The binder covers a mixed surface on the DUF6881 domain-containing protein from Hirschia: a hydrophobic patch where several strands meet a helix, an exposed stretch of loop backbone, and a rim dotted with charged side chains. The starting design, a 72-residue minibinder, lays its second strand along that loop and its first helix against the target's helix.

Target sequence: MSAKYLRVMWHDTLPDEPMELYYEIQPTKCVTRMIEIFDDGIPYADSLEIALRRYPPPANKSCLCDGIFPSSDAYDILFQTSDFSYNEISKSQFDKLFMRANIKN

Starting binder: RKRAGILRLYTKDGEIVNHPVSLSMSDEVLKKIIKQFGVEKVEVIESNYSDEEAKKILEKALRVLEEYRRSQ

Predicted structure:
């Protein structure tokens, strides 16, 4: 079993809303890496390892680790809402973007 | 730039969906999300917002959820 990579596009965003979000989702539905892109086009990334340092247990203040993100059912919803678009991408596409992203502290 | 807020949505079918949210998100968008996923309960889990900001998002989401329930 392998991770899934999800792209979420947020249409008609405000400045405090990312235009694109990317998630690395494990078979357990745990999110282990993510990327957000705001209107400046600069990708900002986070990982479970970094998030756990930021919020060590027992704090549960991050969507990484124990965060459950849209499953394949989110793809089925994609075509029913005009405010968000959801689609799966490849690991290669995710990795390229993640490697170019600024890491969140 | 800080991470988007995240609503944790508990569906009537027992599933959990984490969905992006912002302080500025409209009632109309929240209602679409609630209707589309069949949401029963909501939480705000993203920590990049202050406690006060997260409370405002949650209060708005709860109000929209209640209005949706009454319309059913």
């Amino acid at each position: 079993m392998s991770a899934k990579y999800l792209r979420v596009m947020w249409h008609d965003t405000l400045p405090d809303e990312p235009m694109e979000l990317y998630y690395e989702i494990q078979p357990t539905k745990c999110v282990t890496r993510m990327i957000e892109i705001f209107d400046d086009g600069i990708p900002y990334a986070d990982s479970l390892e970094i998030a756990l340092r930021r919020y060590p247990p027992p704090a549960n203040k991050s969507c990484l680790c124990d965060g459950i993100f849209p499953s394949s059912d989110a793809y089925d919803i994609l075509f029913q809402t005009s405010d968000f678009s959801y689609n799966e991408i490849s690991k290669s596409q995710f990795d390229k973007l993640f490697m170019r992203a600024n890491i969140k502290n | 730039r800080k991470r988007a807020g995240i609503l944790r949505l508990y569906t009537k079918d027992g599933e959990i969906v984490n969905h992006p949210v912002s302080l500025s998100m409209s009632d109309e968008v929240l209602k679409k999300i609630i209707k589309q996923f069949g949401v029963e309960k909501v939480e705000v889990i993203e920590s990049n917002y202050s406690d006060e900001e997260a409370k405002k998002i949650l209060e708005k989401a709860l109000r929209v959820l209640e209005e949706y329930r009454r319309s059913q």

All structures and binding effects described here come from computation, not experiment. Each mutant is compared with its parent, the best design up to that point, and mutations are always in the binder.

## Position 23

The first mutation is leucine 23 to arginine, in a loop where the leucine only grazes the target's Asp16. The mutant ranks better and becomes the parent. Arginine forms salt bridges with the target's Asp16 and Glu17 and rests against its Leu14. A long, positive side chain probably suits this acidic loop better than a purely hydrophobic one.

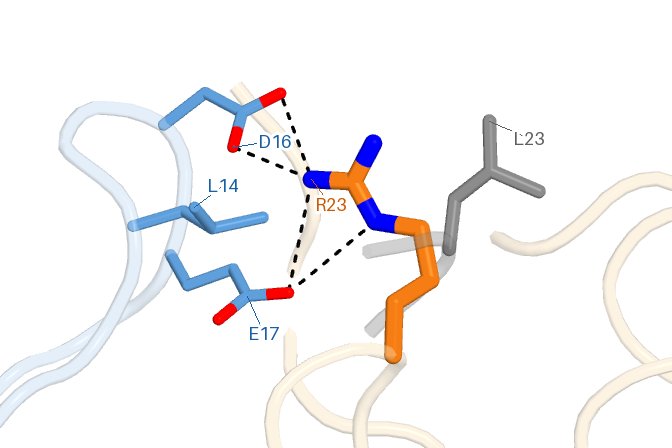
Leucine 23 to arginine beside Leu14, Asp16 and Glu17, with the old side chain gray, the new one orange and target residues blue. Here and below, any dashes link polar atoms that lie close in one sampled model; only those that persist from model to model count as bonds in the text.

## Positions 6 and 24

Isoleucine 6 to tyrosine comes with serine 24 to lysine. The isoleucine, on the first strand, touches the target's Cys63, and the loop serine hydrogen-bonds to its Glu17. The predicted effect is positive, and both are kept. Tyrosine adds contact with the target's Met34 and hydrogen bonds to its Tyr23 and Glu36, while lysine pairs with its Asp12. Either could explain the gain.

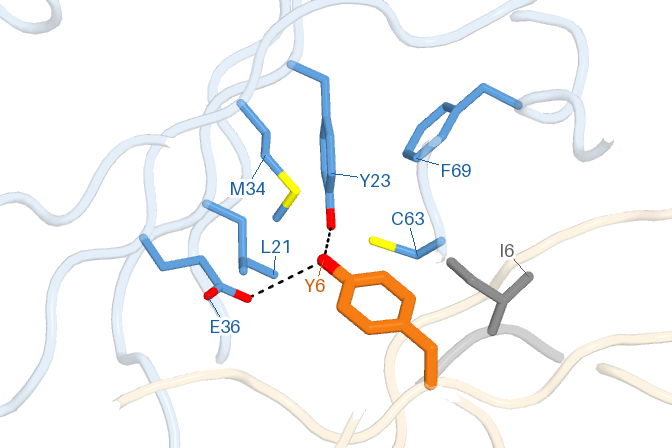
Isoleucine 6 to tyrosine among the target's Tyr23, Met34, Glu36 and Cys63.

## Positions 1 and 69

This mutant combines arginine 1 to histidine with arginine 69 to leucine. Arg1 hydrogen-bonds to the target's Tyr55 but lies near its like-charged Arg54; Arg69, on the second helix, has no lasting target contact. The ranking hardly moves, so the parent stays. Neither new residue holds onto the target, suggesting that Arg1's contacts are worth little overall.

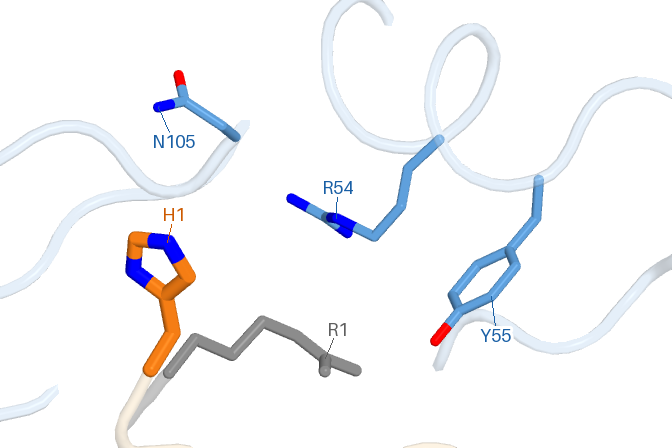
Arginine 1 to histidine near the target's Arg54, Tyr55 and Asn105.

## Position 36

Glutamine 36 to valine alters a first-helix residue that leans on the target's Ala74 and Ile77. The mutation is predicted to be harmless but is not adopted. Valine touches the same two residues, apparently doing the same job.

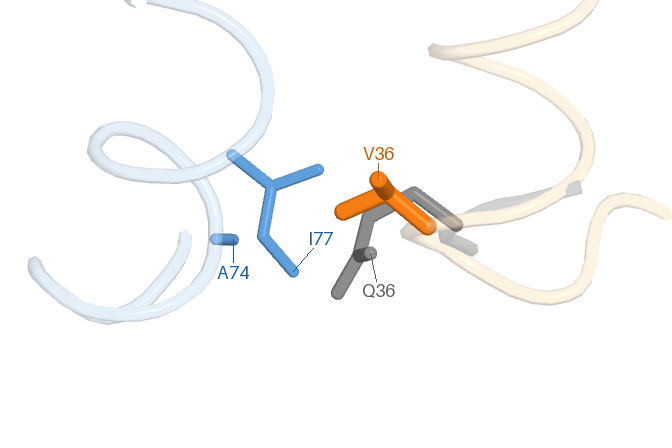
Glutamine 36 to valine beside the target's Ala74 and Ile77.

## Positions 19 and 47

Histidine 19 to phenylalanine is paired with serine 47 to glutamate. The histidine, on the second strand, sits against the target's Leu78 and Phe84, while the loop serine makes no persistent contact. The mutant ranks level with the parent, which stays. Phenylalanine also reaches the target's Pro70 and Tyr75, and glutamate forms a salt bridge with its Arg54 but approaches its negative Asp46. Extra contacts do not guarantee a better ranking.

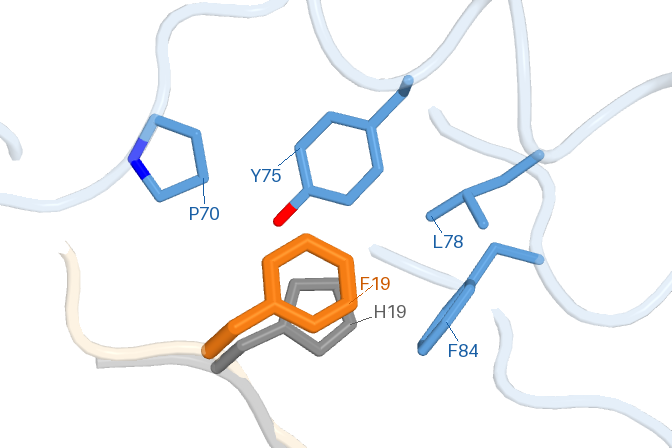
Histidine 19 to phenylalanine among the target's Pro70, Tyr75, Leu78 and Phe84.

## Positions 1 and 16

Next come arginine 1 to glutamine and isoleucine 16 to valine. Arg1 lies by the target's Arg54, Tyr55 and Asn105, and Ile16 shares a backbone hydrogen bond with its Ile68. The predicted effect is neutral, and neither is kept. Glutamine settles against the target's Lys104, and valine preserves the backbone bond, which needs no particular side chain.

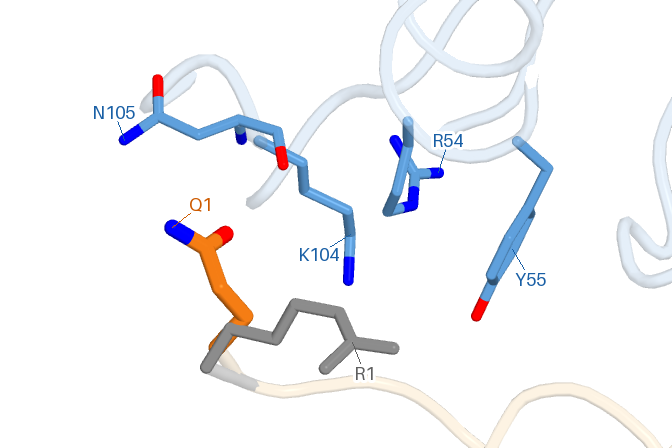
Arginine 1 to glutamine near the target's Arg54, Tyr55, Lys104 and Asn105.

## Positions 19 and 29

Histidine 19 to phenylalanine returns, now with valine 29 to threonine. The histidine contacts the target's Leu78 and Phe84, and the valine, on the first helix, touches its Asp83. This mutant ranks higher and takes over as parent. Phenylalanine nestles among the target's Pro70, Leu78, Phe79 and Phe84, and threonine hydrogen-bonds to Asp83. Both match their surroundings chemically, but phenylalanine's earlier pairing brought no gain, so it cannot claim sole credit.

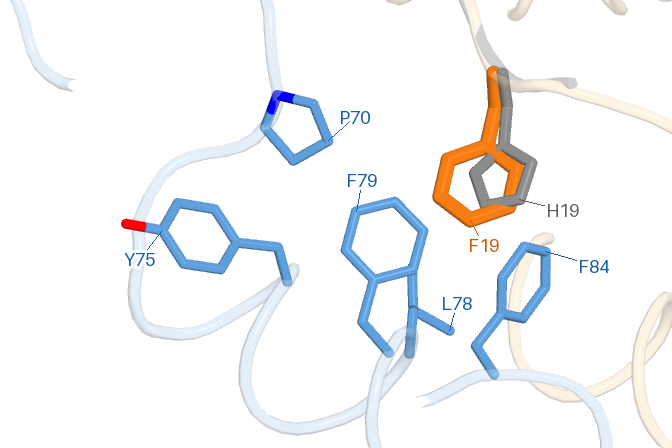
Histidine 19 to phenylalanine with the target's Pro70, Leu78, Phe79 and Phe84.

## Positions 17 and 23

Valine 17 to tyrosine accompanies arginine 23 to asparagine. The valine rests on the target's Ile68 and Pro70, and the arginine bridges to its Asp16 and Glu17. By the model, the mutant is about as likely to bind, and the parent stands. Tyrosine adds contact with the target's Phe69, while asparagine loses both salt bridges. A gain may offset a loss, or the bridges may matter less than they first seemed to.

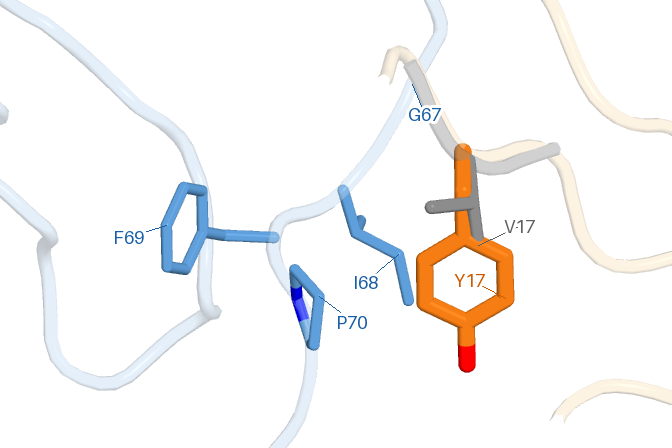
Valine 17 to tyrosine beside the target's Ile68, Phe69 and Pro70.

## Positions 6 and 19

Here the mutations are tyrosine 6 to lysine and phenylalanine 19 to valine. One ring contacts the target's Tyr23 and Cys63, the other its hydrophobic patch around Leu78. The mutant ranks far worse and is dropped. Lysine retains only Cys63, and valine only Pro70. Lost packing is the likely cause, though the blame cannot be divided between the sites.

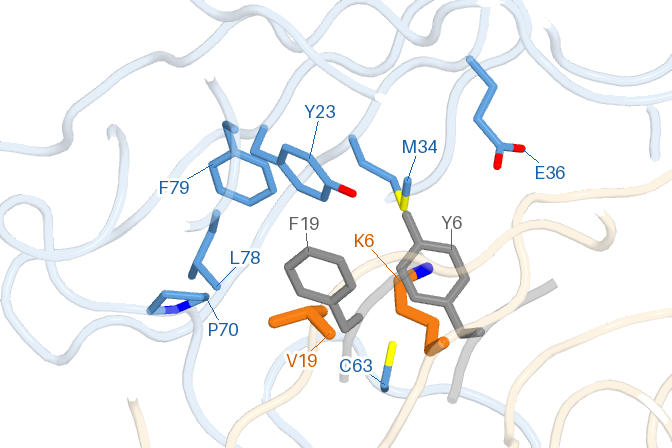
Tyrosine 6 to lysine and phenylalanine 19 to valine, with the target's Tyr23, Cys63, Pro70, Leu78 and Phe79.

## Positions 20 and 45

Proline 20 to leucine is combined with isoleucine 45 to alanine. The second-strand proline sits on the target's Trp10, Leu21 and Phe84; the loop isoleucine brushes its Lys61, Ser62 and Cys63. The predicted effect is strongly negative, so both are discarded. Leucine keeps proline's partners and adds the target's Tyr75, but the binder's Phe19 loses Phe84 and its Thr29 loses Asp83. A bulkier, less rigid residue may unsettle its neighbors, although the alanine could also contribute.

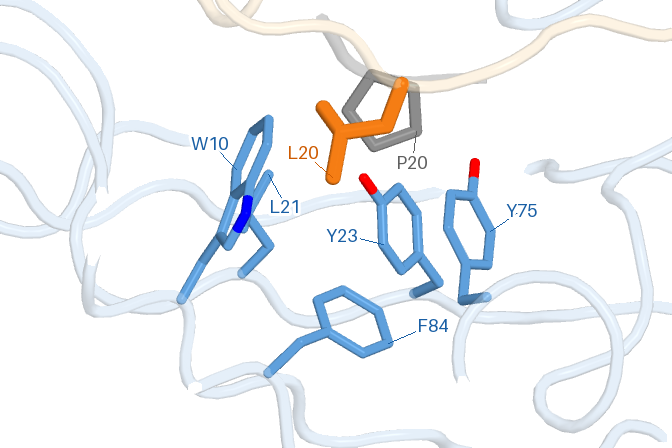
Proline 20 to leucine among the target's Trp10, Leu21, Tyr75 and Phe84.

## Positions 8 and 17

This mutant carries arginine 8 to tyrosine and valine 17 to arginine. Arg8, on the first strand, hydrogen-bonds to the target's backbone at Asn60, Ser62 and Cys65, while Val17 touches its Ile68 and Pro70. The pair is predicted to be very harmful and is set aside. Tyrosine reaches only Asn60, and the new arginine loses Pro70. Tyrosine cannot donate several hydrogen bonds as arginine does, and a charge may fit poorly at hydrophobic position 17; either could be responsible.

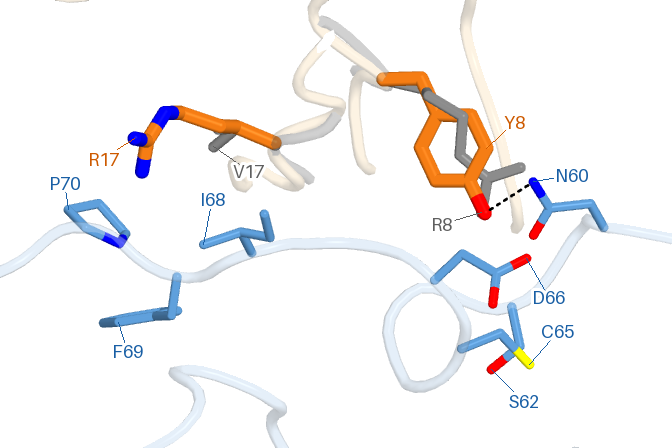
Arginine 8 to tyrosine and valine 17 to arginine, with the target's Asn60, Ser62, Cys65, Ile68 and Pro70.

## Positions 37 and 47

Phenylalanine 37 to leucine joins serine 47 to glutamate. The phenylalanine, on the first helix, contacts the target's Pro70 and Leu78, and the serine has no stable partner. The mutant ranks better and is the new parent. Leucine retains Leu78, while glutamate forms salt bridges with the target's Arg54 and Lys104 and hydrogen bonds with its Lys61 and Ser62. That charge match looks favorable, yet glutamate's earlier pairing was neutral, so the leucine or the changed parent may matter too.

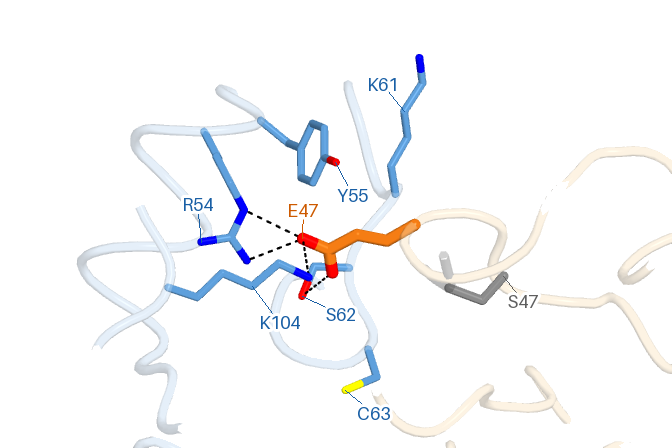
Serine 47 to glutamate near the target's Arg54, Lys61, Ser62 and Lys104, with the old binder laid onto the new pose.

## Positions 1 and 46

Arginine 1 to histidine is tried with glutamate 46 to serine. Arg1 now lies on the target's Phe38 and Tyr44 and bridges to its Asp39 and Asp40; loop residue Glu46 skims its Lys61. The ranking is essentially unchanged, and the parent remains. Histidine gives up those contacts and serine stays marginal, so both positions appear tolerant.

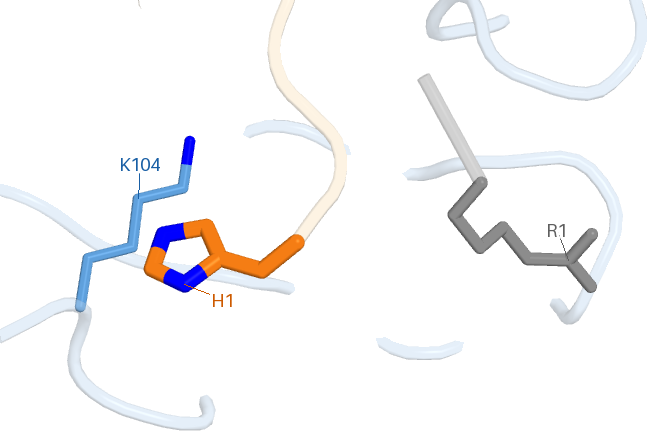
Arginine 1 to histidine near the target's Lys104, with the old binder laid onto the new pose.

## Positions 1 and 32

Arginine 1 to histidine, at the same acidic site, now comes with lysine 32 to alanine. The lysine, on the first helix, leans on the target's Leu78 and Thr81. The pair is predicted to be harmless, and is not retained. Histidine keeps the aromatic contacts and hydrogen-bonds to the target's Asp40, while alanine scarcely reaches Leu78. The lysine's packing seems dispensable.

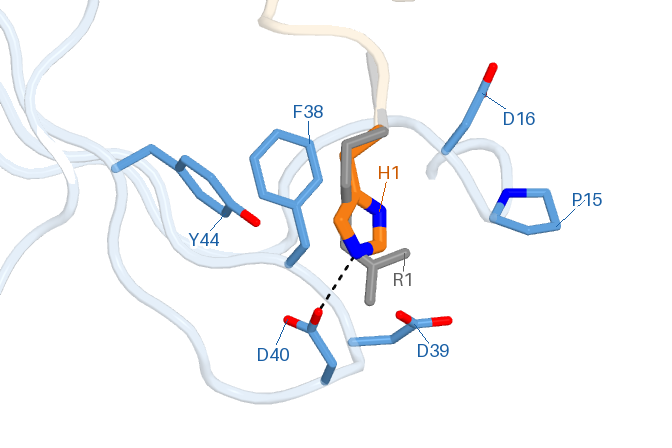
Arginine 1 to histidine beside the target's Phe38, Asp39, Asp40 and Tyr44.

## Position 1

Arginine 1 to histidine is made alone, replacing the residue that bridges to the target's Asp39 and Asp40. The mutant ranks about the same, leaving the parent in place. A hydrogen bond to Asp40 replaces both salt bridges, which probably contribute little at a mobile chain end.

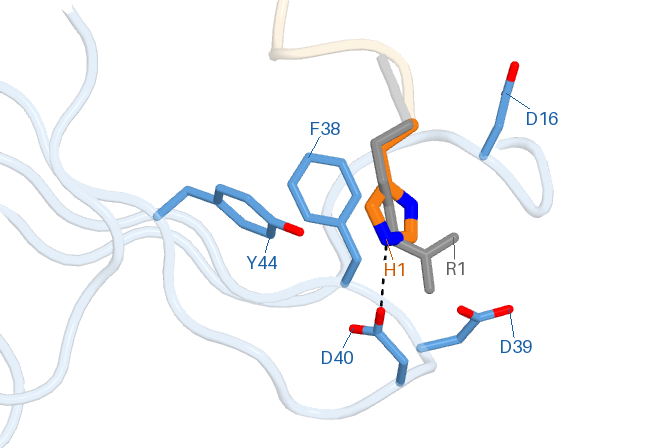
Arginine 1 to histidine with the target's Phe38, Asp39, Asp40 and Tyr44.

## Position 54

Alanine 54 to valine changes a second-helix residue with no regular target contact. The predicted effect is negligible, and the parent is kept. Valine also stays clear of the target, which likely explains the result.

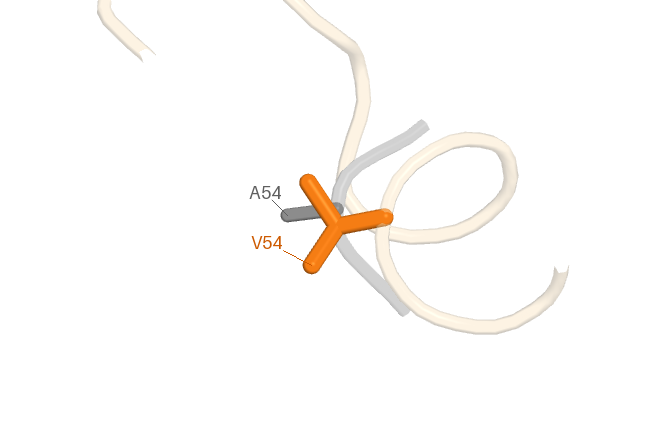
Alanine 54 to valine, with no target residue close enough to draw.

## What the target wants

The best design carries Tyr6, Phe19, Arg23, Lys24, Thr29, Leu37 and Glu47. It ranks far better than the start, and its interface is predicted with confidence.

Final binder: RKRAGYLRLYTKDGEIVNFPVSRKMSDETLKKIIKQLGVEKVEVIEENYSDEEAKKILEKALRVLEEYRRSQ

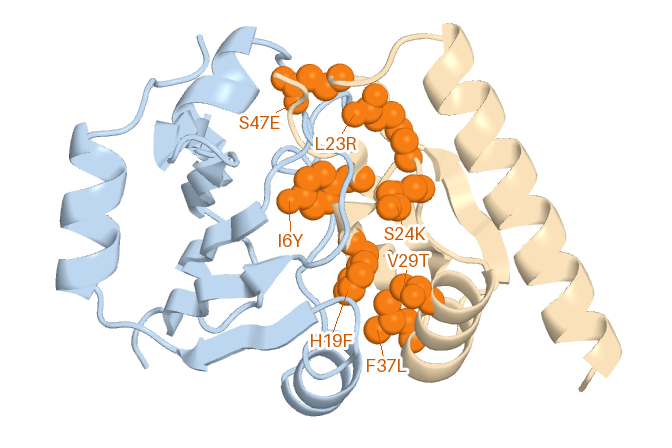
The final complex, with the target pale blue, the binder pale orange and side chains that differ from the start as orange spheres.

At the center, the predictions favor aromatic rings at binder positions 6 and 19, proline at 20, arginine at 8 to reach the target's backbone, and valine or tyrosine at 17. Binder positions 16 and 18 pair with the backbone of the target's Ile68, and leucine at 37 meets its Leu78.

Around the rim, they favor complementary polar groups: positive side chains at binder positions 23 and 24 facing the acidic loop, a hydroxyl at 29 for the target's Asp83, and glutamate at 47 for its Arg54 and Lys104. Except for Arg23, these gains came in pairs, so individual contributions are uncertain.

Binder positions 1, 32, 36, 46, 54 and 69 tolerate the substitutions tried without improving. The changes to avoid, by these predictions, are those that disturb the center: stripping out both rings, replacing Pro20 while trimming Ile45, or removing Arg8 while putting a charge at 17.